Researcher: A phenylalanine sits on a strand of our target, a heavy metal-binding domain-containing protein from Limosilactobacillus, and both chains of an antibody Fv are modelled against it.

The target sequence is: MEAVDEITLTTTEKIPENDYRIIGLVFGTATGEEKASAHEQAIKVLRDKAKRVGADVVVAMRFESTSSIVTAYGTAVKIVK

The starting antibody is: VH: QVQLQESGPGLVKPSETLSLTCTVSGFSVSKHLWHWVRQAPGKGLEWLGVILNKELVDYNTPFTSRLTISVDTSKNQFSLKLSSVTAADTAVYYCARERVQAFDHWGQGTLVTVSS VL: EIVLTQSPDFQSVTPKEKVTITCRASQSVGIGLHWYQQKPDQSPKLLIKHISSLESGIPSRFSGSGSGTDFTLTINSLEAEDAATYYCQQSDFLPFTFGQGTKLEIK

Structure prediction before any mutation:
């Protein structure tokens, strides 16, 4: 089992550190009987998607929902040192 | 009621730029993800790209060098520009609204013919 | 890129029969699989989102199922108005992709 570094999620469009490379839009979608649980699951899926594309951060994160479907999305970025 | 309407020239010469606008009514263009999809005559659907704003936009890989999608919140519109067109770009072009990853509203589509 | 392959490409069907259309993804797409109907000279219309969620206003004779890489659209008791081309679409990863389409005709 690897130690898991959580992908940073922010609703802001910028991160305090200067340079980053935009990877692209990523989505995490979940369903559930309770919306609070579906939001939590959507975030977990979003982090996994961001990790799979090599991102360090997801910026401009937002939620959207209809009924019991919740999507978290934002721009996956890679910090450039 | 949400309505989307594509507009723009129906005929474009090869090597020129195809330019289309989608006018949105019933929702604010700034509140949703908006997509362009095209369909060549007798063919299937091809996803072109998505926009929320100028910092949240993405394009299908074959189009990254030629395609620009933009939004104009003051007119409640979003637009497509595709440069250096060829006959292969002849298609019906659709604008679409996304809700939770699915396209729940589509424009009527506009045929753009690329012909010399 | 995730490739979606539909089967069959074309089917001629008698009214009142059950129709099954399949969509196979080249890799798992989670719940990000949707179905659209397109009648001649019309825009696509969302039928089913996230595998099995029926869009508002769509008749209950339409249903969706599947998981992983294998998905199915079912029309129970086909009606004449269901003559159309049907597309699956994935939204699990960009670029979003569509299946090649399945055209249904009524005998």
């Amino acid at each position: 089992m690897e130690a898991v570094d959580e992908i940073t999620l922010t609703t802001t469009e910028k991160i305090p550190e200067n340079d980053y490379r935009i990877i692209g839009l990523v989505f995490g979608t979940a369903t559930g009987e309770e919306k609070a649980s579906a939001h939590e699951q959507a975030i977990k899926v979003l982090r996994d998607k961001a990790k799979r594309v090599g991102a360090d951060v997801v910026v401009a994160m937002r939620f959207e929902s209809t009924s019991s479907i919740v999507t978290a999305y934002g721009t996956a970025v890679k910090i450039v040192k | 009621q949400v309505q989307l309407q594509e507009s723009g020239p129906g005929l474009v010469k090869p090597s020129e730029t195809l330019s289309l606008t989608c006018t949105v009514s019933g929702f604010s263009v700034s509140k949703h993800l908006w997509h362009w999809v095209r369909q060549a005559p007798g063919k299937g659907l091809e996803w072109l790209g998505v926009i929320l704003n100028k910092e949240l936009v993405d394009y299908n890989t074959p189009f990254t060098s030629r395609l620009t999608i933009s939004v104009d919140t003051s007119k409640n519109q979003f637009s497509l520009k595709l440069s250096s067109v060829t006959a292969a770009d002849t298609a019906v072009y659709y604008c679409a609204r996304e809700r939770v990853q699915a396209f729940d509203h589509w424009g009527q589509g506009t045929l753009v013919t690329v012909s010399s | 890129e995730i490739v979606l392959t539909q089967s069959p490409d074309f089917q001629s069907v008698t009214p009142k029969e059950k129709v099954t259309i399949t969509c196979r993804a080249s890799q798992s797409v989670g719940i990000g699989l949707h179905w659209y109907q397109q009648k001649p000279d019309q825009s696509p219309k969302l039928l089913i989102k996230h595998i099995s969620s029926l869009e508002s206003g769509i008749p209950s004779r339409f249903s969706g199922s599947g998981s992983g890489t294998d998905f199915t659209l079912t029309i129970n008791s086909l009606e004449a108005e269901d003559a159309a081309t049907y597309y699956c679409q994935q939204s699990d990863f960009l670029p979003f992709t569509f299946g090649q389409g399945t055209k249904l005709e009524i005998k």

What surrounds that residue?

Modeller: That is target Phe27, on a sheet with Leu25, Thr29, Glu64, Ile69, Thr71 and Tyr73. A target helix adds Lys49 and Arg52. Numbering is sequential along each chain, and I label antibody residues heavy-chain or light-chain; the rest are the target's. Every structure here is computed, and every outcome comes from comparing predicted interfaces, with nothing measured.

Researcher: Heavy-chain L33I: keep or toss, binding-wise?

Modeller: Toss; predicted binding worsens sharply. Heavy-chain Leu33, in CDR-H1, rests against target Phe27 and Tyr73. With isoleucine, the antibody cannot be placed reliably. Branching nearer the backbone may spoil the fit against those rings.

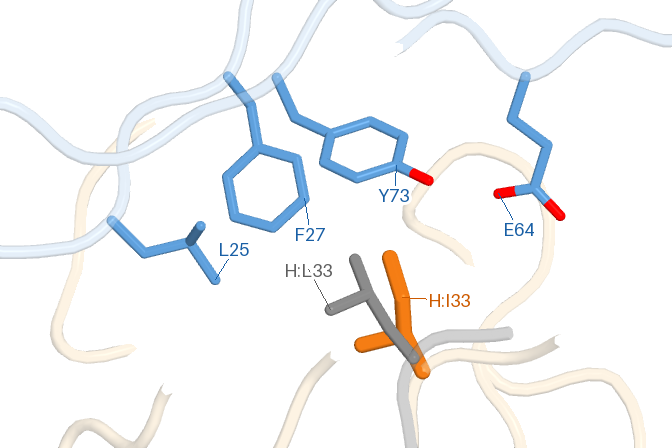
Heavy-chain L33I, with the old side chain gray, the new one orange, and target Leu25, Phe27, Glu64 and Tyr73 blue. These views use one predicted model apiece and draw its polar contacts as dashes; the discussion ignores those that don't recur across predictions.

Researcher: Does heavy-chain E98Y make this a better binder?

Modeller: No, it is predicted to be far worse. Heavy-chain Glu98, in CDR-H3, lies near the similarly negative target Glu64. Tyrosine removes that repulsion, yet no dependable complex emerges, perhaps because the ring is too bulky.

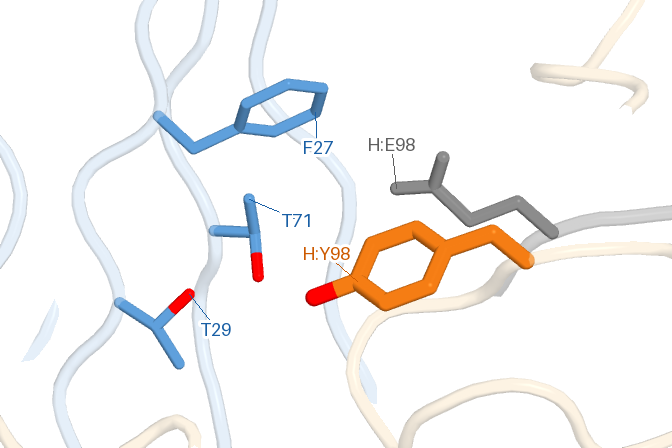
Heavy-chain E98Y with target Phe27, Thr29 and Thr71.

Researcher: True or false: the heavy-chain L33F variant binds less tightly than the starting design.

Modeller: True, much less tightly in the prediction. Leucine's contact with target Phe27 and Tyr73 gives way to an uncertain arrangement, so I can only suspect that a rigid ring fits poorly.

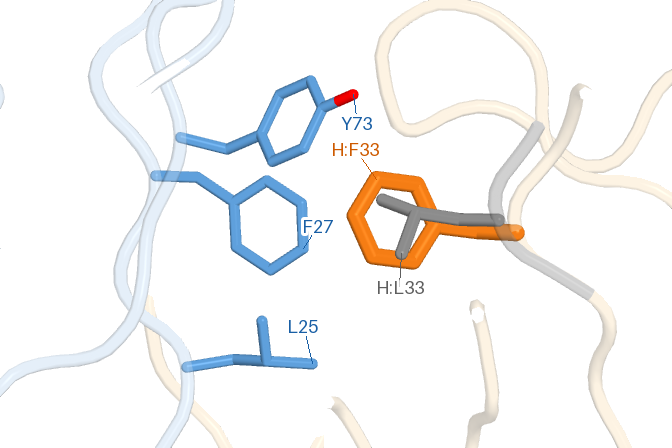
Heavy-chain L33F with target Leu25, Phe27 and Tyr73.

Researcher: Imagine a version differing from the start only by heavy-chain E98D. How would its affinity compare?

Modeller: Predicted affinity is far higher, making this the best design so far. Aspartate is a carbon shorter, though still negative and still near target Glu64. Heavy-chain Gln101 gains a hydrogen bond to target Thr71, while heavy-chain Arg99 loses its bond to the Ser65 backbone. Light-chain Lys49 and His50 leave target Ile69 and Thr29, respectively. The shorter side chain may let the loop settle better.

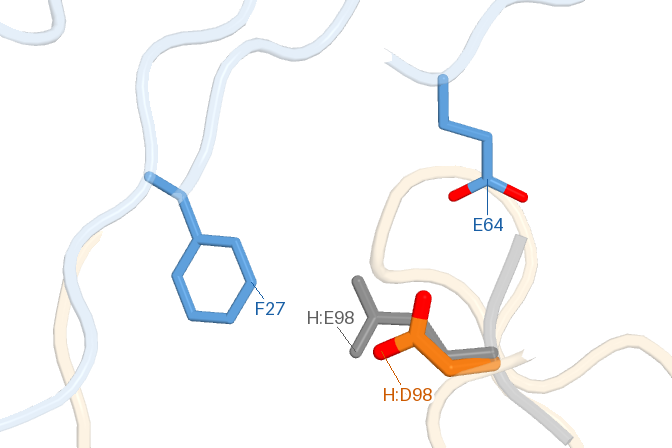
Heavy-chain E98D with target Phe27 and Glu64.

Researcher: With that carried forward, light-chain D92Y: keep or toss?

Modeller: Toss; modelled binding worsens. Light-chain Asp92, in CDR-L3, forms a salt bridge and a backbone hydrogen bond with target Lys49. Tyrosine keeps the backbone bond, lies against the lysine and hydrogen-bonds to target Arg52. Those gains apparently cannot replace the charge pair.

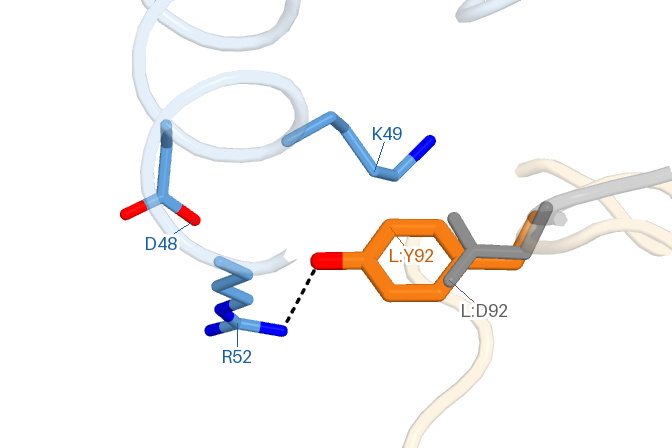
Light-chain D92Y with target Asp48, Lys49 and Arg52.

Researcher: Does light-chain G32N make it a better binder?

Modeller: Yes, the prediction says it does, and this becomes the best design so far. Light-chain Gly32, in CDR-L1, has no lasting target contact, whereas asparagine touches target Thr29 and hydrogen-bonds to it. An amide suits threonine's hydroxyl, which plausibly explains the gain. Among other shifts, heavy-chain His32 bonds to target Glu64, and light-chain Ile31 trades target Ala30 for Ile69.

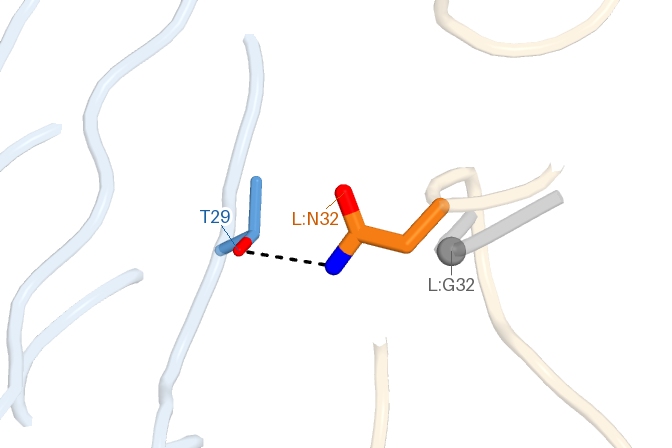
Light-chain G32N with target Thr29.

Researcher: True or false: the heavy-chain L33Y variant binds less tightly than that new best design.

Modeller: True; computed binding is far weaker. Tyrosine keeps target Tyr73 but exchanges Phe27 for Leu25. CDR-H2 contacts also shift: heavy-chain Glu55 loses its backbone hydrogen bond to target Thr75, and heavy-chain Leu56 leaves Leu25. New hydrogen bonds form to target Glu13 and Tyr73, but the larger ring seems to disturb more than they repay.

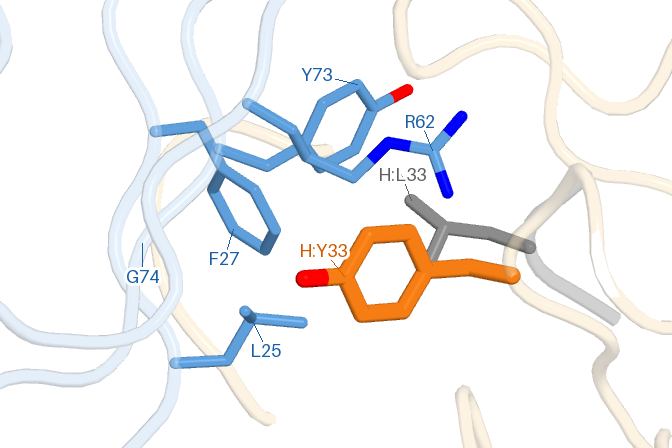
Heavy-chain L33Y with target Leu25, Phe27, Arg62, Tyr73 and Gly74.

Researcher: Suppose the only change to the best design so far is heavy-chain H32Y. How would affinity compare?

Modeller: Expected affinity is roughly unchanged, so histidine stays. Its hydrogen bond to target Glu64 becomes a packing contact, and heavy-chain Arg99 regains its bond to the Ser65 backbone. These changes may cancel out.

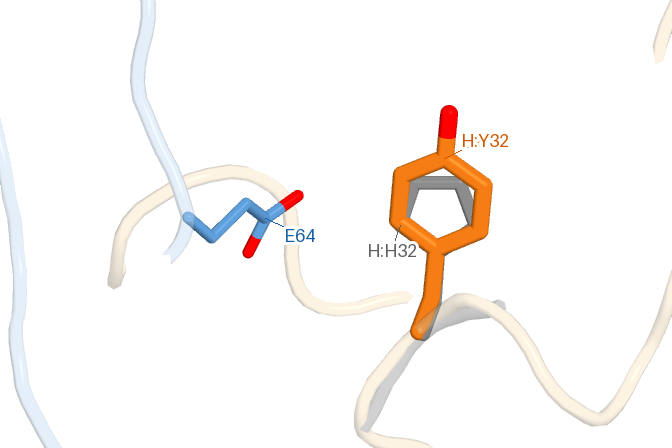
Heavy-chain H32Y with target Glu64.

Researcher: Light-chain L94K: keep or toss?

Modeller: Either; predicted binding is about the same, and leucine stays. Light-chain Leu94 lies against target Leu25 and Phe27, while lysine only grazes Ile23, Gly24 and Leu25. Heavy-chain Asp58 picks up target Gly24, and heavy-chain Leu33 loses Phe27. The light-chain leucine's hydrophobic contact appears dispensable.

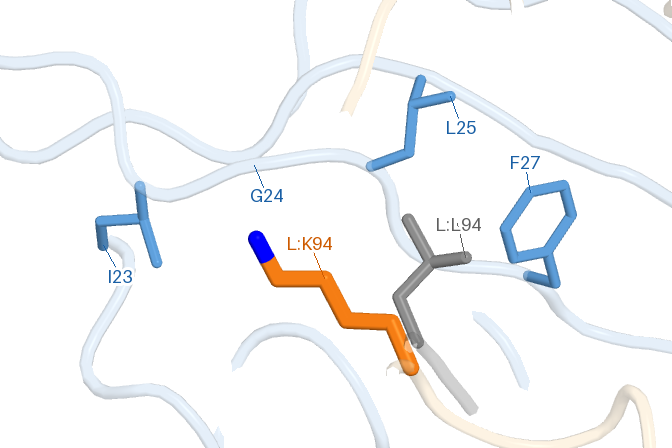
Light-chain L94K with target Ile23, Gly24, Leu25 and Phe27.

Researcher: Does the light-chain I31T mutation improve the binder?

Modeller: No, it is predicted to make a worse one. Light-chain Ile31, in CDR-L1, nestles against target Thr29 and Ile69. The smaller, more polar threonine merely brushes target Thr29 and Thr31, so the lost hydrophobic packing is the likely cost.

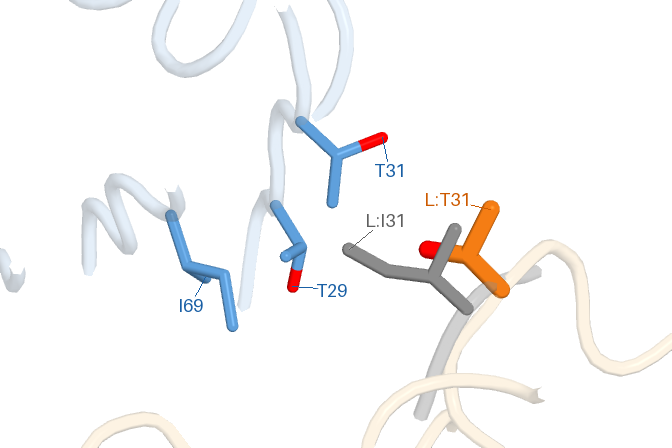
Light-chain I31T with target Thr29, Thr31 and Ile69.

Researcher: True or false: the light-chain L94F variant binds less tightly than the best design so far.

Modeller: True, by a wide predicted margin. Like leucine, phenylalanine meets target Leu25 and Phe27, so the local contacts do not explain it. Farther off, heavy-chain Glu55 loses its packing against target Glu13 and its bond to Thr75, and heavy-chain Leu56 leaves Arg62. The ring may nudge CDR-H2 out of place.

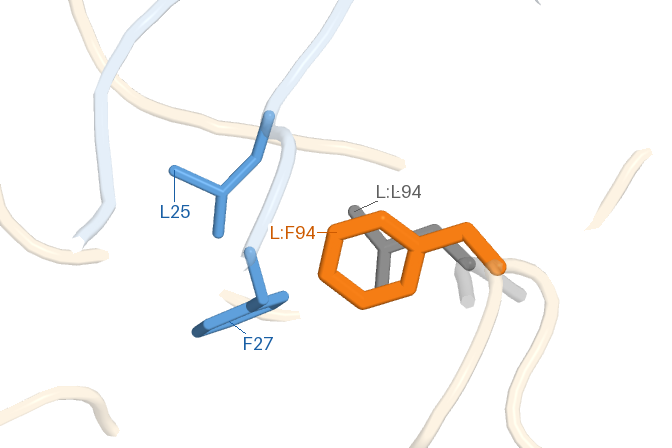
Light-chain L94F with target Leu25 and Phe27.

Researcher: Picture the best design so far with just light-chain D92Q added. What happens to affinity?

Modeller: Modelled affinity is much lower. Glutamine keeps the backbone hydrogen bond and touches target Lys49, but cannot form the salt bridge. Neighbouring light-chain Phe93 also loses target Arg52 and Val53. Both neutral replacements fare worse than aspartate, suggesting that its charge matters beside this helix.

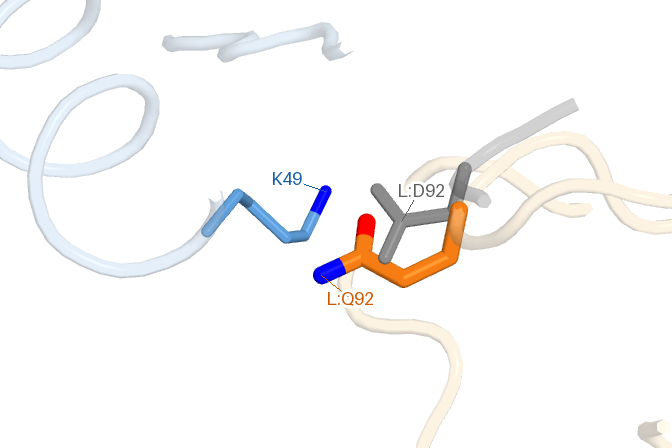
Light-chain D92Q with target Lys49.

Researcher: Heavy-chain D98N: keep or toss?

Modeller: Either; computed binding is essentially unaffected, so aspartate remains. Asparagine removes the repulsion with target Glu64 and hardly contacts it, while heavy-chain Val100 loses its packing against target Thr71 and heavy-chain Gln101 its hydrogen bond there. With aspartate and asparagine level, and glutamate and tyrosine well behind, size seems to matter more than charge.

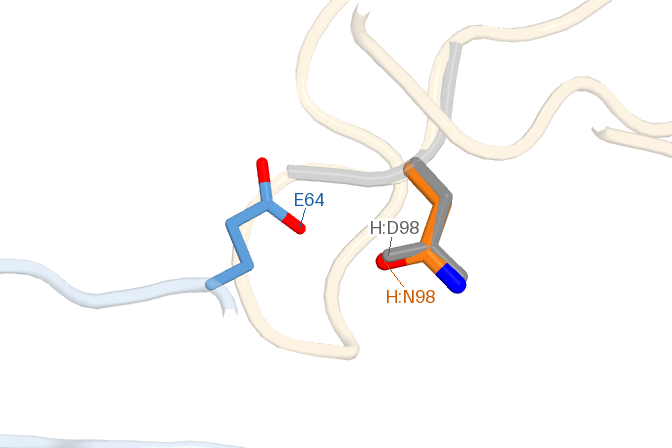
Heavy-chain D98N with target Glu64.

Researcher: Does light-chain L94I make a better binder?

Modeller: No, it is predicted to be little different, and leucine is retained. Isoleucine covers the same target Leu25 and Phe27, and heavy-chain Asp58 adds contact with Gly24. A similarly sized hydrophobic side chain appears to serve equally well.

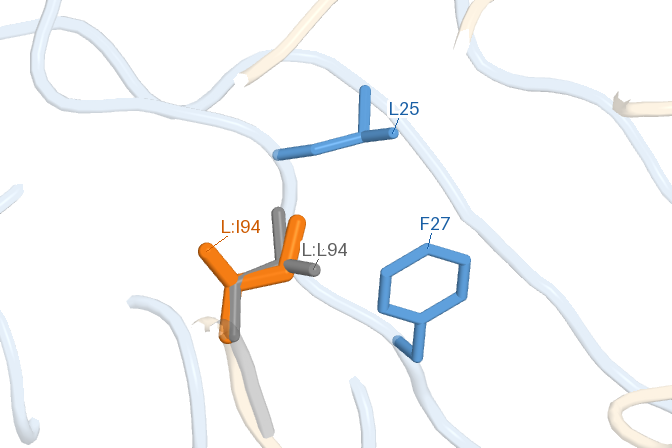
Light-chain L94I with target Leu25 and Phe27.

Researcher: True or false: the heavy-chain V100D variant binds less tightly than the best design so far.

Modeller: True, as modelled. Heavy-chain Val100, in CDR-H3, tucks against target Glu64, Ser65, Thr66, Ile69 and Thr71. Aspartate keeps the backbone hydrogen bond to Glu64 and adds a bond to Thr66, but packs less broadly and brings negative charge beside Glu64. The bonds from heavy-chain His32 to Glu64 and heavy-chain Gln101 to Thr71 disappear. Repulsion and poorer packing probably both contribute.

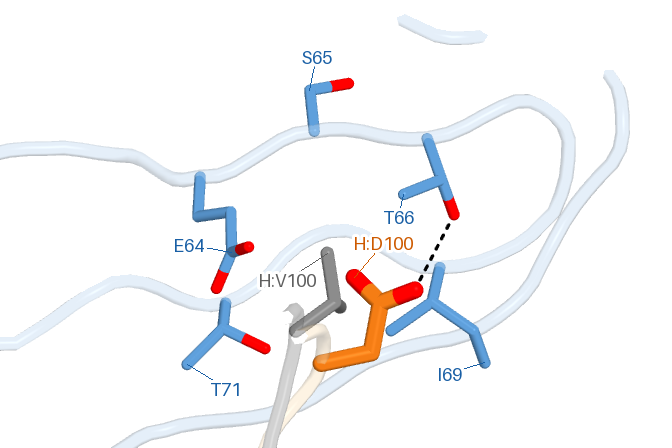
Heavy-chain V100D with target Glu64, Ser65, Thr66, Ile69 and Thr71.

Researcher: Imagine heavy-chain L33F again, now on the best design so far. How would affinity compare?

Modeller: Predicted affinity is lower. This time the ring has a defined position, keeping target Phe27 and Tyr73 and adding Leu25. But heavy-chain Glu55 loses its packing against target Glu13 and its bond to Thr75, as with L33Y. Aromatic bulk here seems to unsettle CDR-H2.

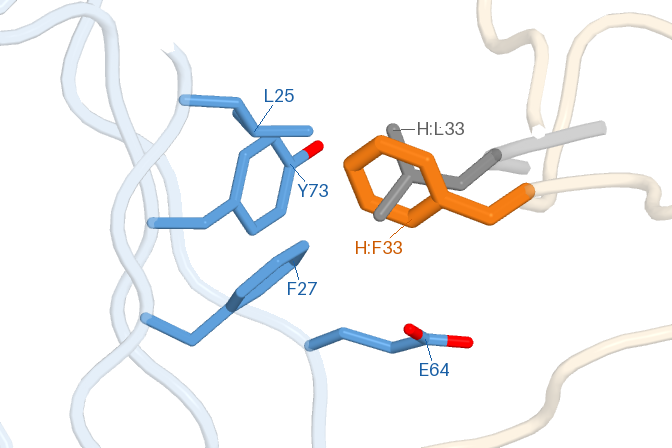
Heavy-chain L33F with target Leu25, Phe27, Glu64 and Tyr73.

Researcher: Light-chain F96I: keep or toss?

Modeller: Either; expected binding holds about level, so phenylalanine stays. Light-chain Phe96, in CDR-L3, touches target Phe27, whereas isoleucine makes no consistent target contact. That pairing of rings apparently contributes little.

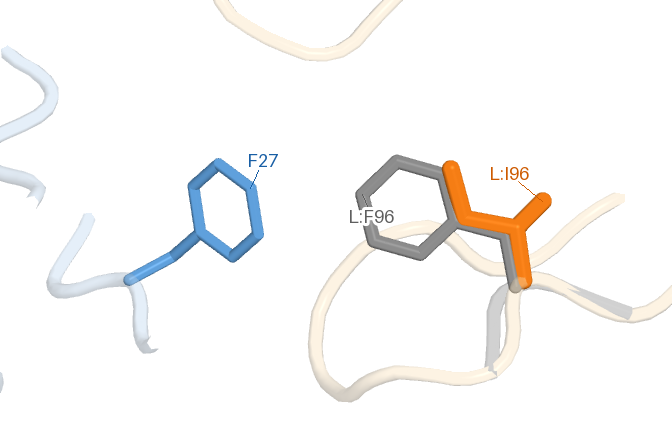
Light-chain F96I with target Phe27.

Researcher: Which design is best overall?

Modeller: The one carrying heavy-chain E98D/light-chain G32N. It is predicted to bind far better than the start, with a confidently modelled interface.

Its sequence is: VH: QVQLQESGPGLVKPSETLSLTCTVSGFSVSKHLWHWVRQAPGKGLEWLGVILNKELVDYNTPFTSRLTISVDTSKNQFSLKLSSVTAADTAVYYCARDRVQAFDHWGQGTLVTVSS VL: EIVLTQSPDFQSVTPKEKVTITCRASQSVGINLHWYQQKPDQSPKLLIKHISSLESGIPSRFSGSGSGTDFTLTINSLEAEDAATYYCQQSDFLPFTFGQGTKLEIK

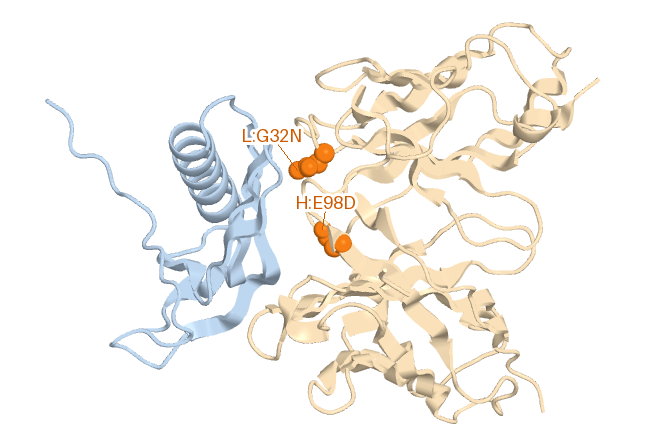
The whole final complex, with the target pale blue, the antibody pale orange, and the heavy-chain E98D/light-chain G32N side chains as orange spheres.

Researcher: What does this target want from a binder?

Modeller: On the heavy chain, the predictions favor leucine at 33 against target Phe27 and Tyr73, a short aspartate or asparagine at 98, and nonpolar valine at 100 beside target Glu64 and Ile69. On the light chain, they favor hydrophobic isoleucine at 31, asparagine at 32 to hydrogen-bond with target Thr29, and negative aspartate at 92 facing target Lys49.

They tolerate tyrosine at heavy-chain 32, isoleucine or lysine at light-chain 94, and isoleucine at light-chain 96. They disfavor aromatic rings at heavy-chain 33 and 98 or light-chain 94, isoleucine at heavy-chain 33, aspartate at heavy-chain 100, threonine at light-chain 31, and giving up the salt bridge to target Lys49.